Scientist: The target is D,D-heptose 1,7-bisphosphate phosphatase from Mycobacterium.

Target sequence: MDLRRARPEPPLAVLLDRDDTLIVDRPYLNDPAGVRPTHDAAKALTRLRRRGLLLAVVTNQSGVARGLISAGQLAAVNDRVDEVLGPFDSWQVCVHGASDGCGCRKPRPGLILAAAEALGVPARRCVMIGDTGADVRAALAAGAAAVLVPTDRTLPAEVEHARTHARVAATLNDAVSLVLSECR

Starting minibinder: MSMTREERKAEARRTLETLVAKYGPDDPQLAAEVVADRLIAEAVQRLPPEQARQFARDYDAVLREMRRE

Colleague: All structures and binding outcomes here are computed, not measured.

Scientist: The first step is V44A, in the binder's second helix, where Val44 rests against the target's Gly67 and Leu68. What happens?

Colleague: The predicted effect is positive, so this becomes the incumbent, the design to beat. Ala44 keeps only the Gly67 contact, while binder Ala41 now reaches the target's Arg66. A smaller side chain probably lets the helix settle closer.

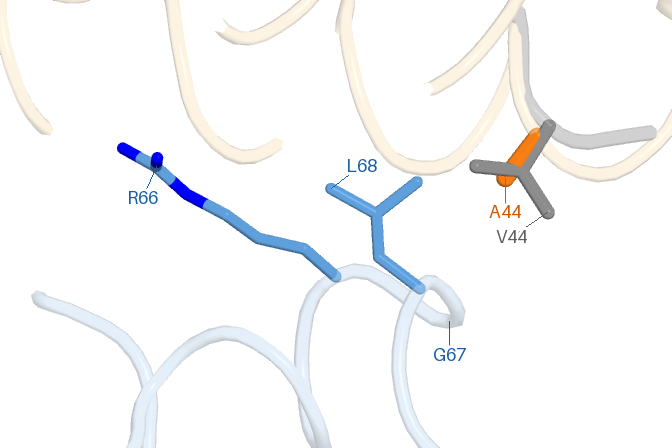
V44A near target Arg66, Gly67 and Leu68, with the old side chain gray, the new one orange and target residues blue. Each close-up shows one of several predicted models, with close polar atoms joined by dashes; only those that persist from model to model count as bonds in the text.

Scientist: What about A52L, in the third helix? Ala52 only grazes the target's Leu68.

Colleague: It has a negative predicted effect. Leu52 packs against Leu68, but binder Ile40 loses that residue and binder Ala41 loses target Arg66. The added bulk seems to displace existing packing. Ala52 stays.

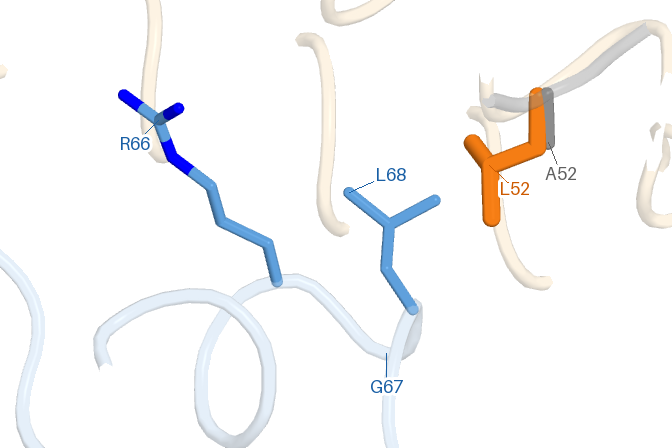
A52L beside target Arg66, Gly67 and Leu68.

Scientist: And E33Y? Glu33, in the second helix, brushes the target's Ala98.

Colleague: Strongly negative in the predictions, with no reliable bound arrangement. The ring may not fit, or the lost charge may matter, but so faint a contact explains little.

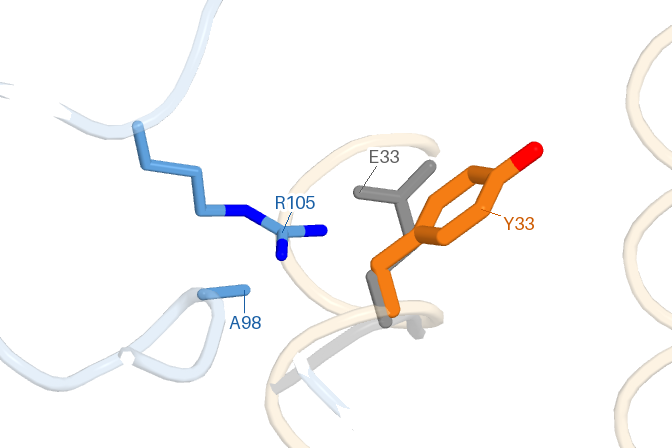
E33Y overlaid on the incumbent's pose, near target Ala98 and Arg105.

Scientist: Next is D37P. In the same helix, Asp37 forms a salt bridge with the target's Arg66 and hydrogen-bonds to its Ala98 backbone.

Colleague: The predicted effect is large and negative, and no convincing complex emerges. Proline can make neither interaction and tends to disrupt helices, so either problem could be responsible.

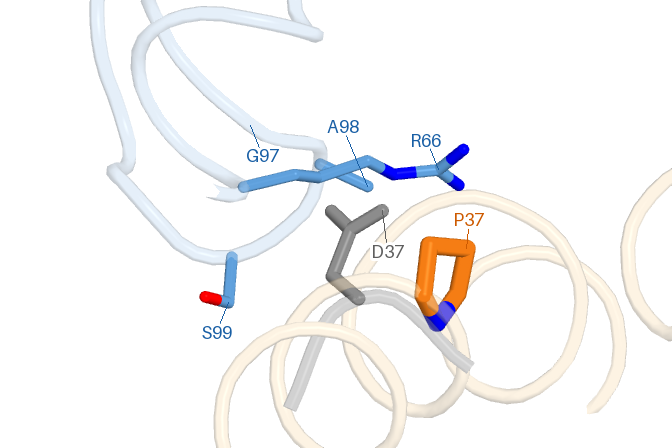
D37P overlaid on the incumbent's pose, with target Arg66, Gly97, Ala98 and Ser99.

Scientist: How about R57Q? Arg57, in the third helix, lies against the target's Pro27.

Colleague: The predicted effect is neutral, so arginine stays. Gln57 touches target Tyr28 as well as Pro27, but a polar amide may gain little from these rings.

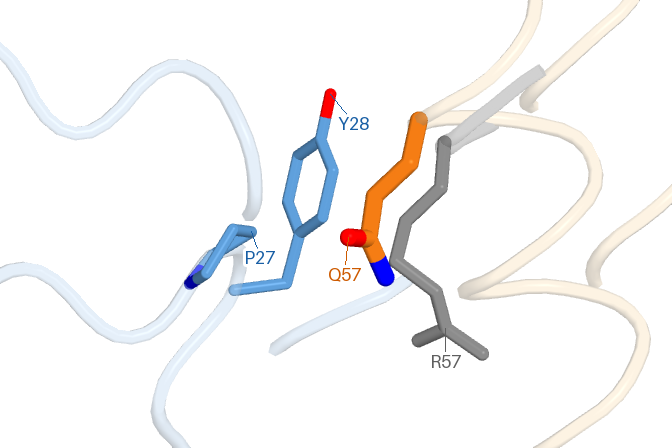
R57Q beside target Pro27 and Tyr28.

Scientist: What does A44G do, given that Ala44 sits on the target's Gly67?

Colleague: Its predicted effect is sharply negative, leaving the binder's placement uncertain. Glycine removes the methyl group that made the contact and favors a helix less, and both may contribute.

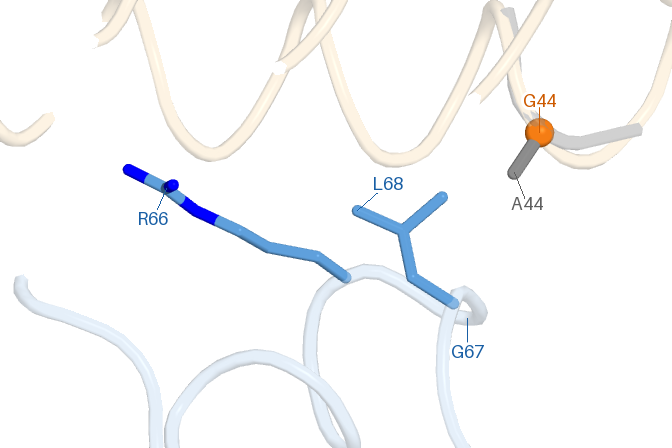
A44G overlaid on the incumbent's pose, near target Arg66, Gly67 and Leu68.

Scientist: Now I40V with R53K. Ile40, in the second helix, contacts the target's Arg66 and Leu68. Arg53, in the third, lies on target Tyr28 and hydrogen-bonds to the backbone there and at Pro27.

Colleague: Together they have a negative predicted effect, and neither is kept. Val40 retains the same partners. Lys53 keeps the Tyr28 interactions but trades the Pro27 bond for one to target Asn30. Valine may fill the space less well, or lysine may bridge backbone carbonyls less well than arginine.

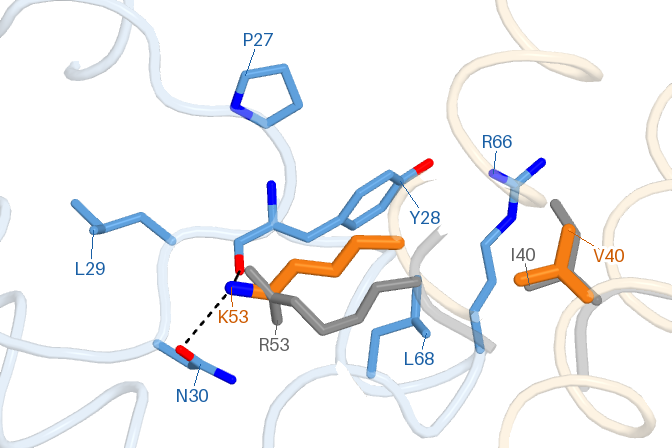
I40V and R53K with target Pro27, Tyr28, Asn30, Arg66 and Leu68.

Scientist: And R57I, again replacing the arginine that rests on the target's Pro27?

Colleague: Here the predicted effect is positive, giving a new incumbent. Ile57 packs against target Pro27 and Tyr28. Glutamine reached both without benefit, so the gain probably comes from putting a nonpolar side chain against the rings.

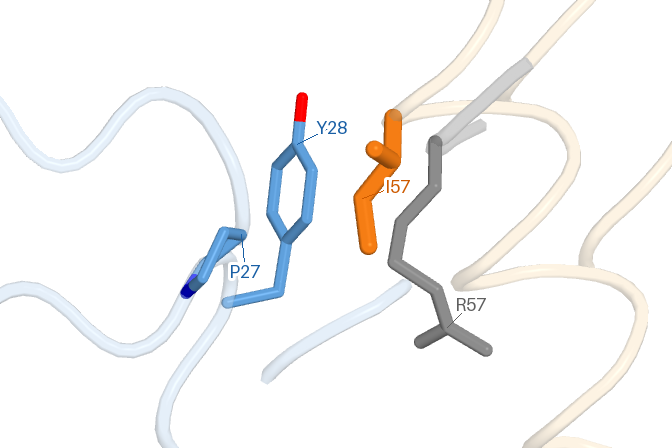
R57I beside target Pro27 and Tyr28.

Scientist: What about I40Y, where Ile40 leans on the target's Arg66 and Leu68?

Colleague: The predictions show essentially no change, and isoleucine remains. Tyr40 keeps both partners. Binder Asp37 adds contact with target Gly97 and a hydrogen bond to the Ser99 backbone, and binder Arg68 bonds to the target's Thr154 backbone. However, binder Asp60 loses its salt bridge to Arg66, perhaps cancelling those gains.

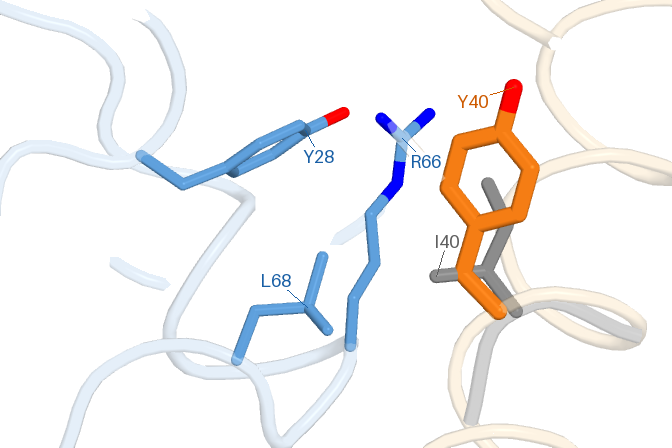
I40Y among target Tyr28, Arg66 and Leu68.

Scientist: Then A44N, changing the alanine that touches the target's Gly67?

Colleague: Negative, by prediction, so alanine stays. Asn44 hydrogen-bonds to the Gly67 backbone and meets target Leu68, but this may not repay the cost of crowding in a polar group. Alanine also beats valine and glycine, suggesting room for about a methyl.

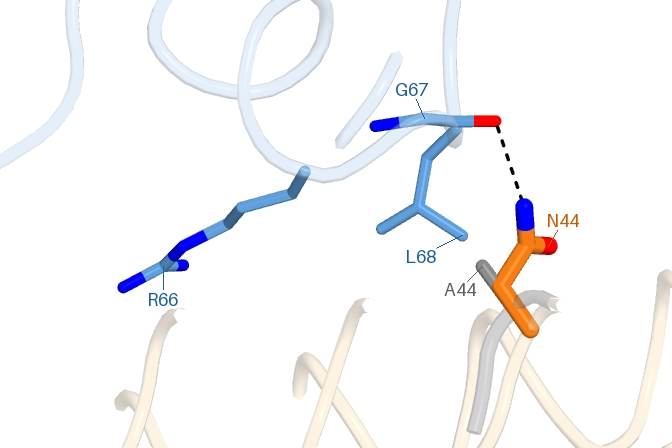
A44N near target Arg66, Gly67 and Leu68.

Scientist: The next step pairs D27N, in a binder loop, with P49R, in the third helix. Neither Asp27 nor Pro49 consistently touches the target.

Colleague: The pair's predicted effect is positive, and both enter the incumbent. Arg49 hydrogen-bonds to the backbone of target Tyr28 and Leu68, and binder Ala44 now contacts Leu68. Asn27 still makes no lasting contact. Arginine bridging two target loops is a plausible explanation, though neither mutation appears alone.

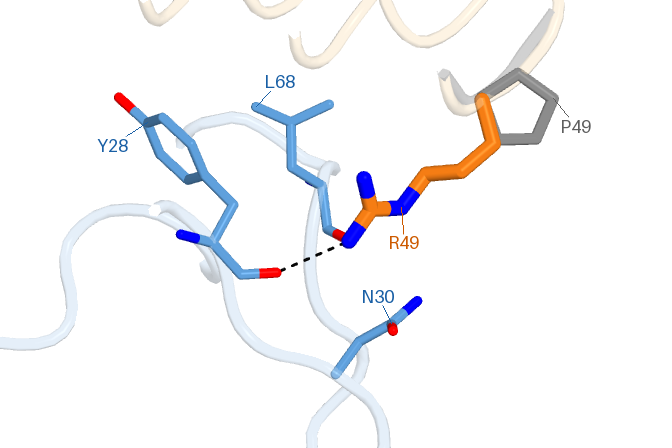
P49R with target Tyr28, Asn30 and Leu68.

Scientist: What if I57R restores arginine where Ile57 covers the target's Pro27 and Tyr28?

Colleague: The predicted effect is heavily negative, so isoleucine stays. The binder adopts a different pose, with Arg57 making no stable contact. Lost nonpolar packing may contribute, but earlier designs accommodated this arginine, and the contacts don't explain why it now costs so much.

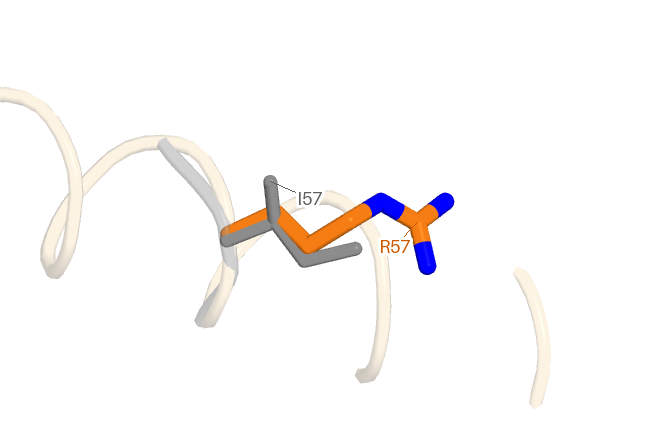
I57R with the old binder overlaid on the variant's pose and no target residue near enough to draw.

Scientist: And I40L with R68K? Ile40 contacts the target's Arg66 and Leu68, while binder Arg68, in the third helix, rests on target Leu155.

Colleague: That brings a large negative predicted effect, and both are dropped. Leu40 loses Leu68 and Lys68 hardly reaches Leu155, although binder Asp37 gains a hydrogen bond to the target's Ser99 backbone. Swaps within a chemical class still change shape, and weaker packing at either site could be the cause.

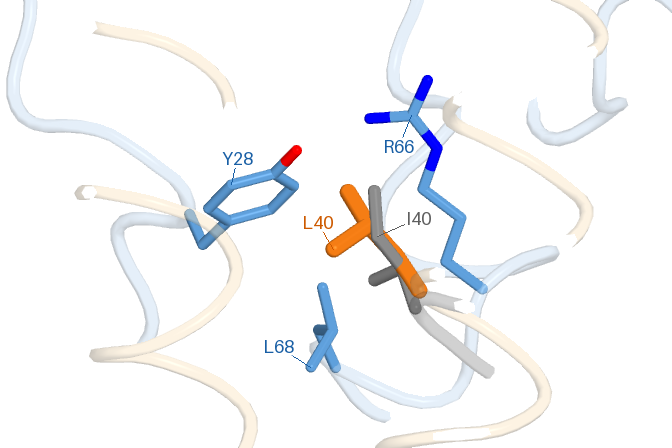
I40L among target Tyr28, Arg66 and Leu68.

Scientist: How about R49G with A56P, both in the third helix? Arg49 bonds to the backbone of the target's Tyr28 and Leu68, and Ala56 sits against Tyr28.

Colleague: The prediction is strongly negative, with no dependable docking. Glycine gives up the bridging hydrogen bonds, and proline may kink the helix beside Tyr28. Their shares can't be separated.

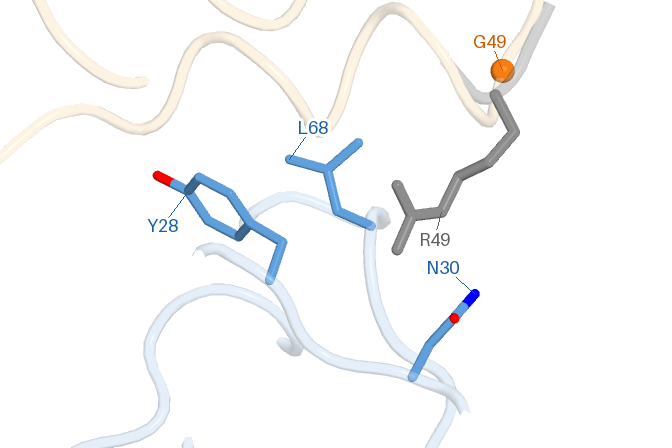
R49G overlaid on the incumbent's pose, with target Tyr28, Asn30 and Leu68.

Scientist: And A41V with A56V? Ala41 touches the target's Arg66, and Ala56 its Tyr28.

Colleague: Their combined predicted effect is large and negative, and no trustworthy complex forms. Branched valine may be too bulky at either close contact, and it suits helices less than alanine does. The incumbent stands.

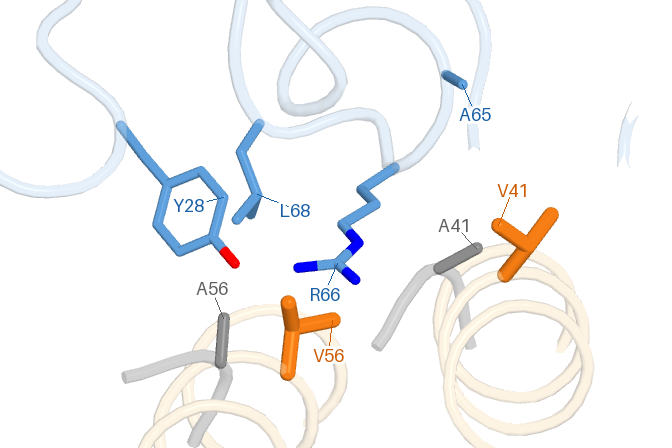
A41V and A56V overlaid on the incumbent's pose, with target Tyr28, Ala65, Arg66 and Leu68.

Scientist: Which design is best overall?

Colleague: The one carrying D27N, V44A, P49R and R57I. It is predicted to be far better than the start, with a confidently modelled interface.

Final sequence: MSMTREERKAEARRTLETLVAKYGPDNPQLAAEVVADRLIAEAAQRLPREQARQFAIDYDAVLREMRRE

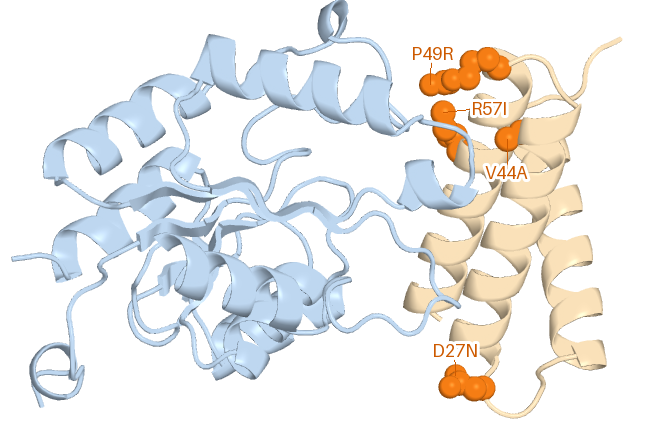
The final complex, with the target pale blue, the binder pale orange and side chains that differ from the start as orange spheres.

Scientist: So what does this target want from a binder?

Colleague: The predictions favor two helices meeting the target around Pro27, Tyr28 and Arg66 to Leu68. Binder Asp37 and Asp60 pair with Arg66, while also hydrogen-bonding to the target's Ala98 backbone and Tyr28, respectively. Binder Arg49 and Arg53 donate hydrogen bonds to the target's loop backbone. Nonpolar Ile57 covers Pro27 and Tyr28, and Ile40 covers Arg66 and Leu68, where tyrosine is also tolerated. At the edges, binder Val34 meets target Ala98 and Ser99, and binder Arg64 and Arg68 rest on target Arg153 and Leu155.

Close approaches favor alanine at binder positions 44 and 52, and probably 41 and 56, though those two change only in pairs. The predictions argue against extra bulk there, glycine at 44, tyrosine at 33, arginine at 57 and proline in the middle of the contacting helices. An added contact may bring nothing if it buries a polar group or displaces a neighbor.